Mutating a minibinder against a Lactobacillaceae NTP pyrophosphohydrolase

The target was an NTP pyrophosphohydrolase from Lactobacillaceae.

Target sequence: MTQDYIKTLRKKVGHEPIILNFSGGILTNNQNEILLQKRSDFNAWGLPGGALEFGESAQEACVREFLEETGLKVRTKSLLGLSTNFIQYYPNQDVAQAVTIEFIVELVEKTSKEVSSETFDLKYFSKDKLPKIFNKQHQLFIDHYFNGDYPFID

Starting minibinder: MEKIKEDLKALKELLPEAKEETAKKEKKNPNAQVFFGAKRRDGGPVIADVEQIEDEIKELEKELEELEQ

Backbone model:
């Protein structure tokens, strides 16, 4: 359909503030450590996920983005929460409000974890050893997860 | 070595304006996050918030100190 919804929208609206929908998931291992993805920018980490494409449900986007980013096939288990009033200002003057739907996910049986266990780009982290998280919204979701405070809506 | 010093200088020059702009946006909306661009010659454009810039400065200073010991 579209190659990249956000890119196409920006071509039409420029730097005007926009509202975007994102989805992602928290995947844990048997030690209750969460899977994080190292961002390509500075040495900062985030939850796997991404923007909804036109016609996708939040669950579909979560599963698709998780597979694309980590190589792991997951299914959504339950709703972690929604964070809807997070505003990002970018150096190119773009402004976006992120409405994010986050799930607790589980591995589909028979999927490989090799990318997630030993790669520089993917690691499991315990609550006590969390790295820098690249944005406040992902940090909010992580905090709610470890506090057992879900499902939540802001 | 000279790349570390160049990166460090650029980040230190960016930080005061980054702090001021971030404080301004956060006053209006506590849920705001402001990203800034930093250029690295071998990594292309990099975006970071104030805390990430501060952490990178600390890491680069540590690396430079170790190289100069």
């Amino acid at each position: 359909m579209t190659q990249d919804y956000i890119k196409t929208l920006r071509k039409k609206v420029g730097h005007e503030p926009i509202i975007l929908n994102f989805s992602g998931g928290i995947l844990t291992n048997n030690q209750n450590e969460i899977l994080l993805q190292k961002r390509s920018d500075f040495n900062a980490w985030g939850l796997p996920g991404g923007a909804l494409e036109f016609g996708e449900s939040a669950q579909e986007a979560c599963v698709r983005e998780f597979l694309e980013e980590t190589g792991l096939k997951v299914r959504t288990k339950s709703l972690l929460g929604l964070s809807t009033n997070f505003i990002q200002y970018y150096p190119n003057q773009d402004v976006a409000q992120a409405v994010t739907i986050e799930f607790i996910v589980e591995l589909v049986e028979k999927t490989s974890k090799e990318v997630s266990s030993e790669t520089f780009d993917l690691k499991y982290f315990s609550k006590d050893k969390l790295p820098k998280i690249f944005n406040k919204q992902h940090q909010l979701f992580i905090d709610h997860y470890f506090n057992g405070d879900y499902p939540f809506i802001d | 070595m000279e790349k570390i010093k160049e990166d460090l200088k650029a980040l230190k020059e960016l930080l005061p304006e980054a702090k001021e702009e971030t404080a301004k946006k956060e006053k209006k909306n506590p849920n705001a996050q402001v990203f800034f661009g930093a250029k690295r010659r071998d990594g292309g454009p990099v975006i970071a918030d104030v805390e990430q810039i501060e952490d990178e400065i600390k890491e680069l200073e540590k690396e430079l100190e170790e190289l100069e010991q």

All structures and binding changes described here were predicted by computation, and none was confirmed by measurement.

In silico, K25S+A32I+F35N+V46I lowered affinity for the target. In the binder's first strand, F35 had rested against target Q88 and Y90, and A32 against target Y89. The binder now sat differently, with N35 beside target F86 and I32 against target N85 and I87. S25, in the first helix, only grazed the target, and I46, in the second strand, lost touch with target D41 and F42. Removing the aromatic ring may have let the strand slip, though no mutation was isolated. The starting sequence remained the working design, the one on which each new mutant was built.

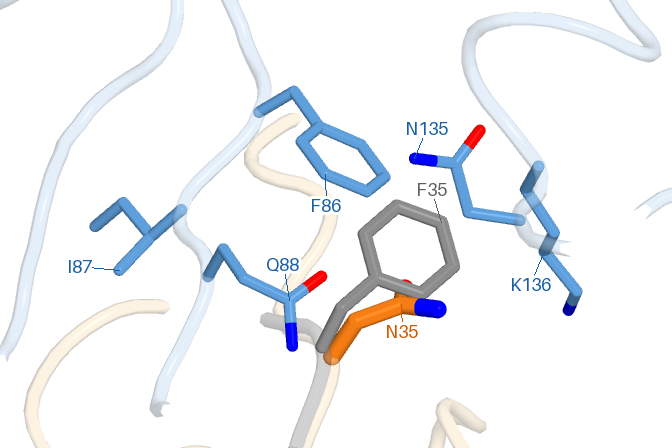
F35N near target F86, I87 and Q88, with the old binder laid onto the new pose, the old side chain gray, the new one orange and target residues blue. Only one of the repeated predictions is pictured each time, with dashes for its possible hydrogen bonds; only those that persist from model to model count as bonds in the text.

The F36R mutant's affinity was estimated to be far lower than that of the working design. Binder F36, in the first strand, had only brushed target P91, yet with arginine there the complex could not be modelled reliably. So small a contact does not explain the result. Perhaps the ring supported the binder's own fold in a way that a charged side chain could not.

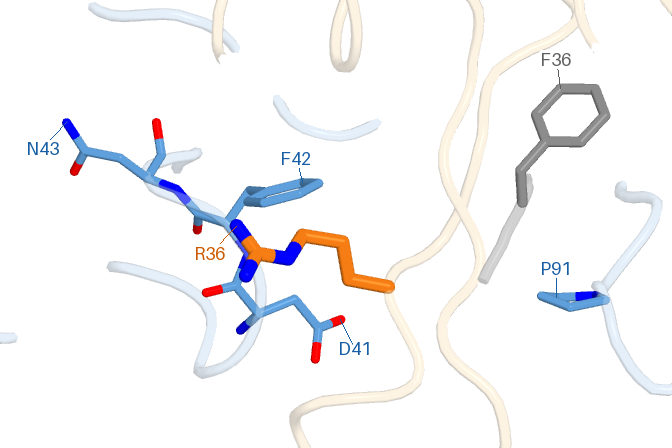
F36R near target F42 and P91, with the mutant laid onto the earlier design's pose.

The N29D+N31M mutant was predicted to bind much worse, and its placement on the target was uncertain. Both positions lay in the loop leading into the first strand. N29 had lightly touched target N85 and I87, while N31 had hydrogen bonded to the backbone of target N85 and paired, backbone to backbone, with target I87. Methionine cannot replace the asparagine's side-chain bond, which may have mattered, as may the new charge at 29.

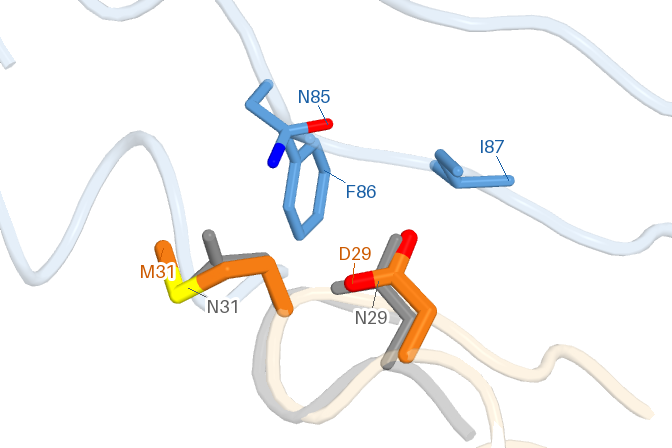
N31M and N29D near target N85, F86 and I87, with the mutant laid onto the earlier design's pose.

When Q33E+P45E was introduced, the computed verdict for binding was improvement, and this became the working design. In the first strand, E33 kept the glutamine's backbone pairing with target I87 and Y89. It lost a hydrogen bond to the backbone of target F134, but gained one to target Q88 and lay against target K136, whose positive charge could suit a glutamate. The salt bridge to target K132 from binder D55 gave way to one from D49. Position 45 made no lasting contact before or after, although removing a proline may have helped the second strand, so credit could not be assigned.

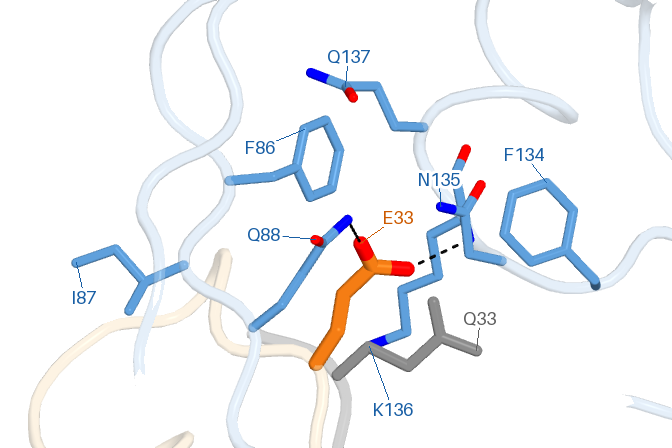
Q33E among target F86, Q88, N135 and K136.

As for E26G+N29H+F36W+V46T, this mutant was expected to bind far more loosely, and no dependable complex emerged. Glycine removed the salt bridge between binder E26 and target K136 and may have weakened the first helix. The other three residues had only skimmed the target: N29 at I87, F36 at P91, and V46 around D41. The cause could not be singled out.

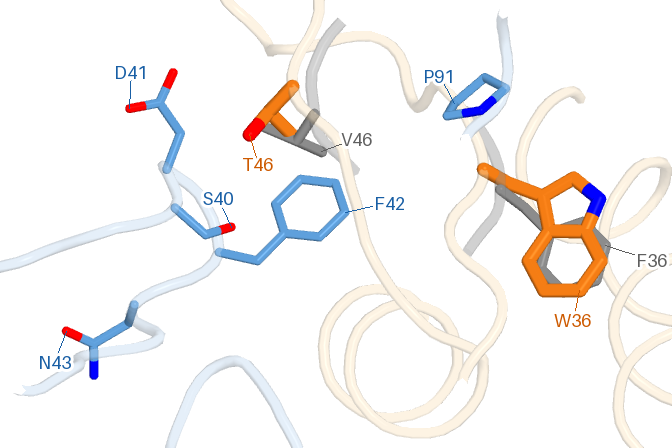
V46T and F36W near target D41, F42 and P91.

With E26K+E33K+F35W+D49A, the binder was predicted to grip the target much worse, and it had no well-defined position. E26 and D49 had formed salt bridges with target K136 and K132, respectively. Both acids were removed, and two lysines were put where they could face target K136. Tryptophan also added bulk where F35 had fitted against target F42, Q88 and Y90. Repulsion and crowding were both plausible.

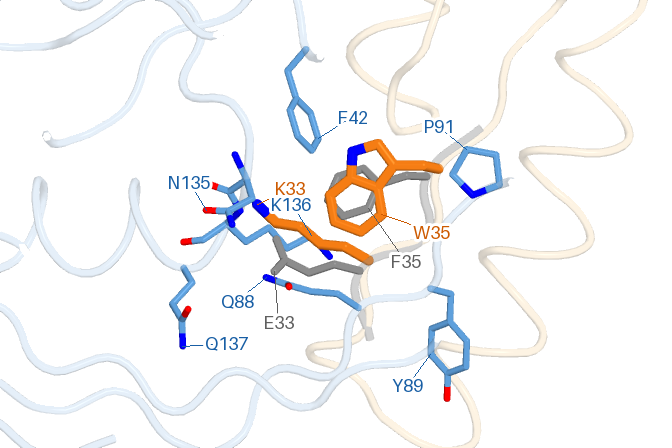
E33K and F35W near target F42, Q88 and K136, with the mutant laid onto the earlier design's pose.

In silico, V46D+E51L sharply lowered affinity. L51, in the second helix, could not keep the glutamate's salt bridge with target K132, although binder D55 formed one again. D46 placed a negative charge near target D41, and binder E33 lost its hydrogen bond and close contact with target Q88. Either mutation could have suited the local charges poorly.

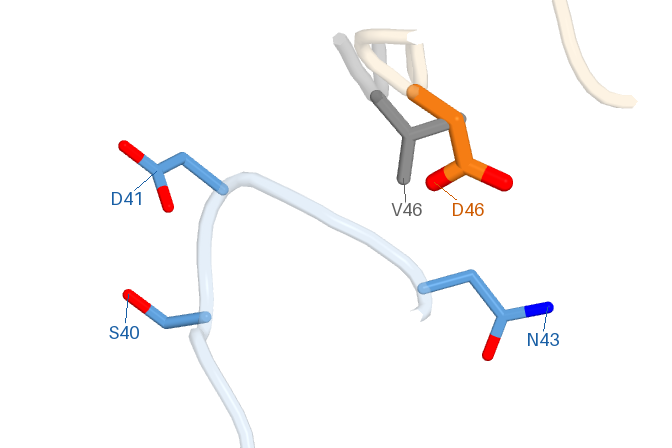
V46D beside target S40, D41 and N43.

The E26K+E33Q+G37I+I47E mutant's affinity was estimated to be higher than that of the working design, which it replaced. The restored Q33 hydrogen bonded to target Q88, N135 and the backbone of F134, as suits an amide that can both donate and accept. I37 gave the first strand a hydrophobic side chain to set against target P91, which binder F35 now reached too. E47 stayed against target P91 but lost the isoleucine's contacts with target D41 and F42. K26 traded a salt bridge for a like charge near target K136, so that bridge was evidently dispensable here. The gain belonged to the four mutations together.

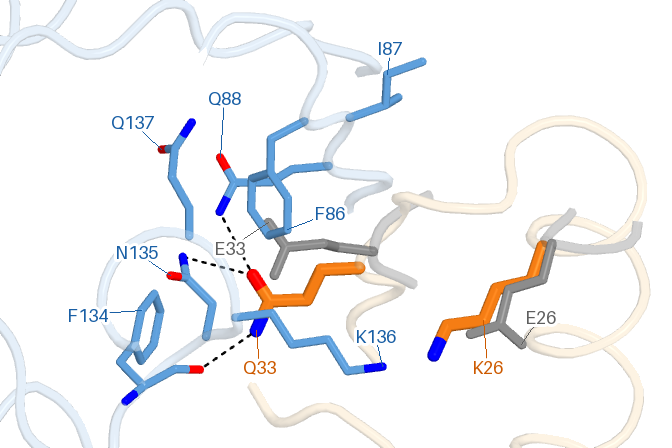
E33Q and E26K near target Q88, F134, N135 and K136.

The F35Y+I37D+R40A+E47Y mutant was predicted to bind far worse. Y47 gained contacts with target D41, F42 and Y90, but Y35 no longer reached target P91 or F134, and D37 put a charge against the nonpolar ring of target P91. A40 lost the arginine's faint contact with target D41 and F42. Binder Q33 also lost its bonds to target Q88 and F134. New contacts at the periphery apparently could not offset disturbance along the first strand.

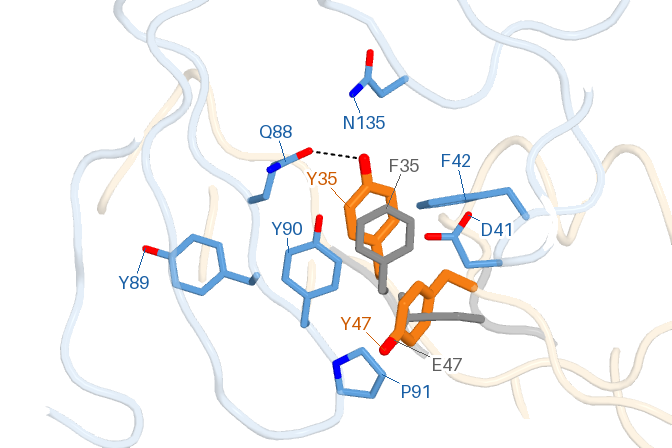
F35Y and E47Y near target F42, Q88, Y90 and P91.

When K25I+V34M+V46Y+E56M was introduced, the computed verdict was severe impairment, with the binder in a different orientation. K25 and V34 had both leaned on target Y89; now I25 met target I87 and M34 spanned both residues. V46 and E56 had rested on target F42, whereas Y46 lay against target K132 and M56 had no stable partner. The added hydrophobic bulk may have favored another arrangement over the existing fit.

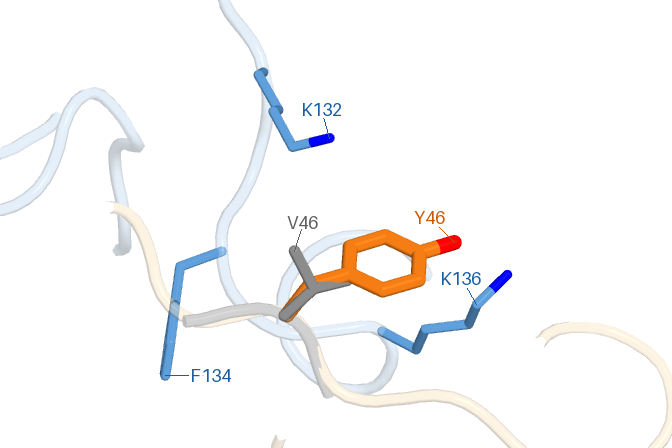
V46Y near target K132, F134 and K136, with the old binder laid onto the new pose.

As for K25L+I37D+K39P+E51D, this mutant was expected to bind more loosely. L25 kept the contact with target Y89, but D37 again offered a charge to target P91, and the shorter D51 switched its salt bridge from target K132 to K136. P39 just reached target F42 and may have distorted the first strand, since proline lacks a backbone NH. Binder Q33 lost its hydrogen bond to target Q88. The mutations' separate shares were unknown.

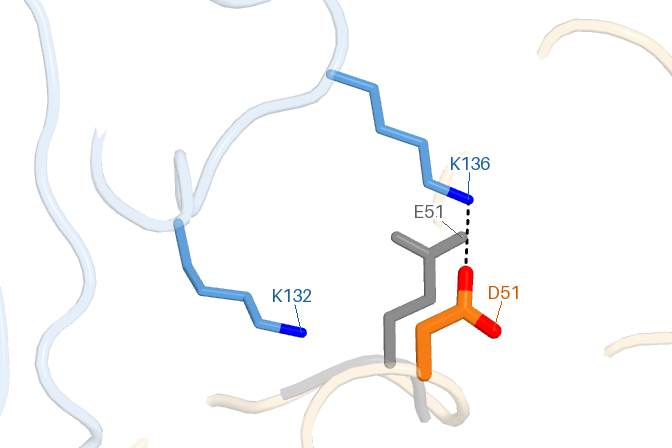
E51D with target K132 and K136.

With E56R, the binder was predicted to grip the target better, and the mutant became the working design. In the second helix, E56 had simply lain against target F42. Arginine kept that contact and added both a salt bridge to target D41 and a hydrogen bond to its backbone. Binder R41 also engaged target D41, while binder L11 left target F42. This single mutation suggested that a long, positive side chain suited a loop presenting an acid beside an aromatic ring.

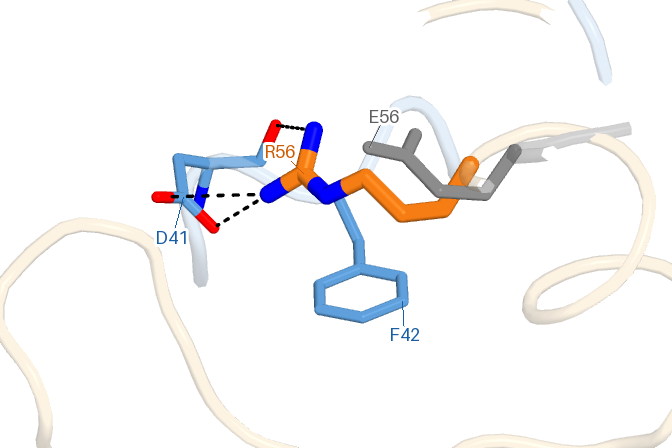
E56R with target D41 and F42.

In silico, R40K left affinity about the same, and the working design kept its arginine. At this first-strand position, both side chains made only glancing contact with target S40, D41 and F42. Exchanging one long, positive residue for another presumably changed little at the rim of the interface.

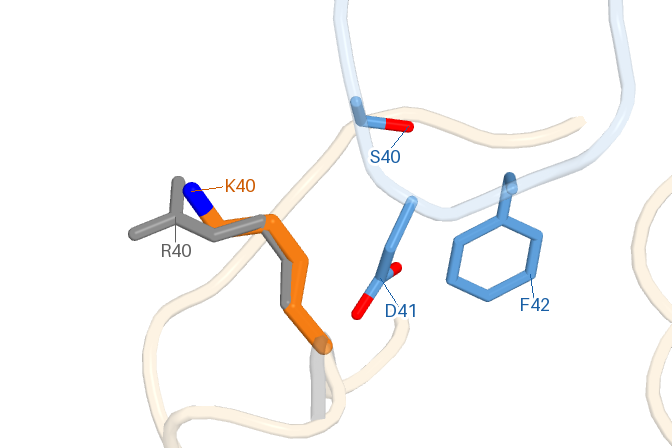
R40K near target S40, D41 and F42.

The N29D+V34I+I53L+D55K mutant's affinity was estimated to be far below that of the working design, and its binding geometry was unresolved. N29 had by now come to rest on target I87 and hydrogen bond to target Y89, which V34 also touched. I53 had grazed target F42. D55K turned a salt-bridge partner of target K132 into a like charge, a plausible cause, though the other three mutations could have contributed.

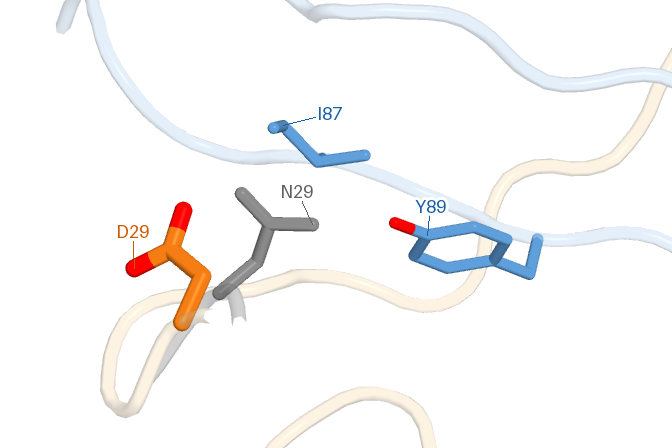
N29D near target I87 and Y89, with the mutant laid onto the earlier design's pose.

The Q33E+F36H mutant was predicted to bind much worse. E33 kept the backbone pairing but lost the glutamine's hydrogen bonds to target Q88, N135 and F134, gaining one to the backbone of target K136. H36 brushed target P91 as phenylalanine had, while binder F35 lost hold of that proline. Since Q33E had earlier been part of an improvement, either its effect depended on its surroundings or the loss of F36 did the damage.

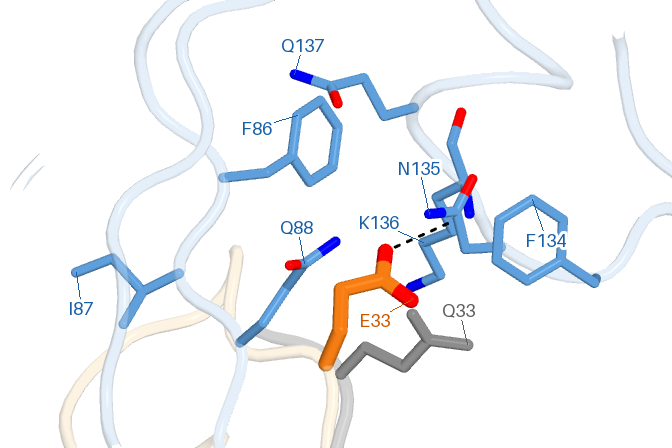
Q33E among target Q88, F134, N135 and K136.

When R56D was introduced, the computed verdict was a large impairment. Aspartate lost all of the arginine's interactions with target D41 and F42 and only just reached target N43. Binder Q33 also lost its bonds to target Q88 and N135. The three residues seen at 56 fitted one interpretation: glutamate was long enough to reach the ring, arginine also complemented the acid, and aspartate did neither.

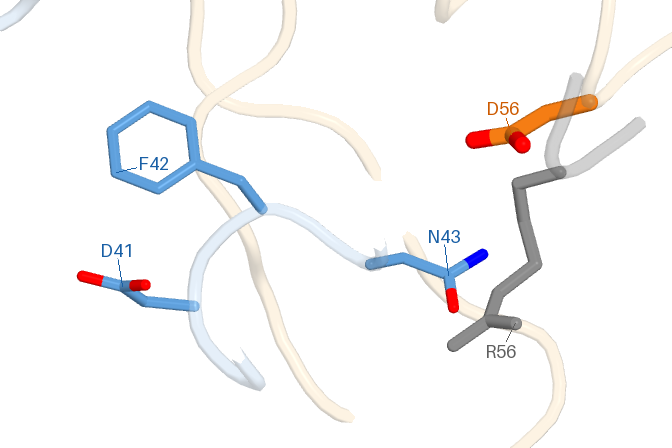
R56D near target D41, F42 and N43.

As for V34A+F35Y, this mutant was expected to bind more loosely. The small A34 retained little of the valine's contact with target Y89, and binder N29 lost its hydrogen bond to that residue. Y35 gained a hydrogen bond to target Q88 but left target F134, while binder Q33 lost its bonds to target Q88 and N135.

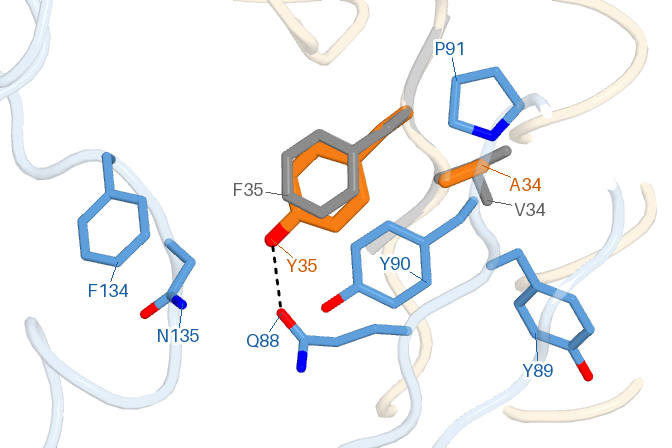
F35Y and V34A near target Q88, Y89, Y90 and P91.

With F35Y alone, the binder was predicted to grip the target worse. Tyrosine again bonded to target Q88 and lost touch with target F134, and binder Q33 again gave up its bonds to target Q88 and N135. These changes therefore did not require V34A. The added hydroxyl seemed to compete with Q33, gaining one hydrogen bond at the expense of a better network.

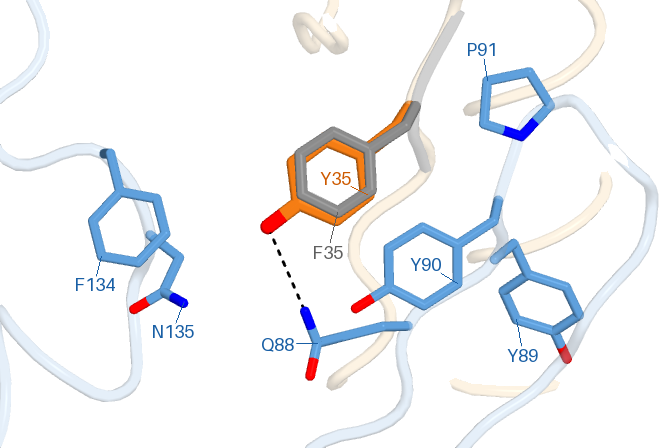
F35Y among target Q88, Y90, P91 and F134.

In silico, F35Y+R40M+D49R+Q52L greatly lowered affinity, and no trustworthy complex was obtained. Besides carrying the unfavorable tyrosine, it lost the side-chain hydrogen bond from Q52, in the second helix, to the backbone of target F134. R40 and D49 had touched the target only lightly, but R49 may have brought positive charge too close to target K132.

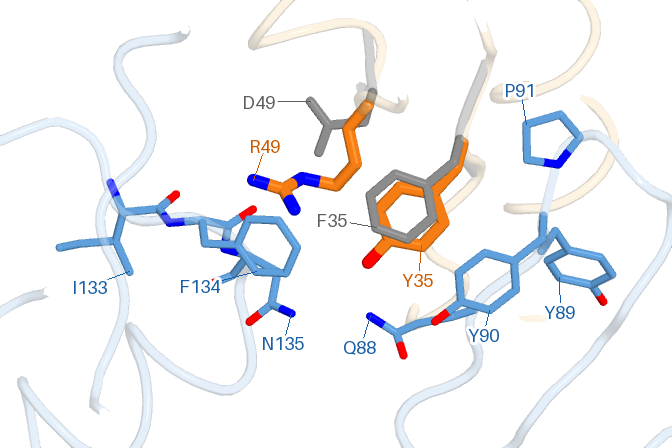
F35Y and D49R near target Q88, Y90 and F134, with the mutant laid onto the earlier design's pose.

The best design overall was the one completed by E56R. It differed from the start by E26K+G37I+P45E+I47E+E56R, position 33 having returned to glutamine. Its modelled interface was confident, and its predicted binding was far better than that of the start.

Final minibinder: MEKIKEDLKALKELLPEAKEETAKKKKKNPNAQVFFIAKRRDGGEVEADVEQIEDRIKELEKELEELEQ

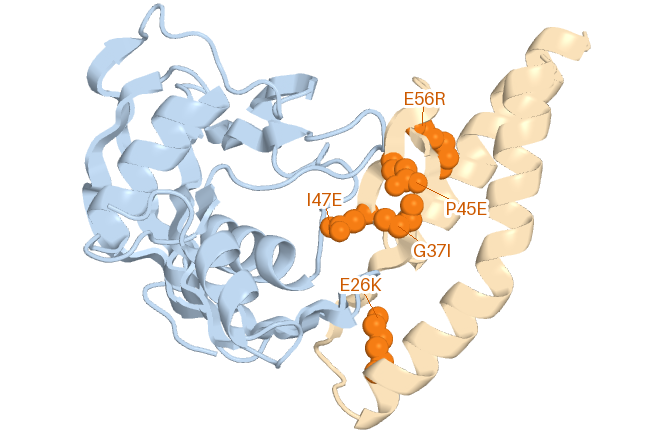
The final complex, with the target pale blue, the binder pale orange and side chains that differ from the start as orange spheres.

The predictions favored a binder whose first strand paired with the target's strand at I87 and Y89. Along it, they favored phenylalanine at binder position 35, against target Q88, Y90, P91 and F134, and the modelled interface was well served by a glutamine at 33 bonding to target Q88, N135 and F134. Binder V34 covered target Y89 and I37 covered target P91, though neither was tested alone. In the second helix, the clearest preference was for arginine at 56, facing target D41 and F42. The best design also kept acids at 51 and 55 for target K132, and Q52 for the backbone of target F134.

The predictions disfavored tyrosine at binder position 35, aspartate at 56 and arginine at 36, where every mutant that gave up phenylalanine fared much worse despite that residue's slight contact. On the weaker evidence of combined mutations, they also argued against aspartate at 37, changes to N29, N31 or V46, and replacing the acids that faced target K132.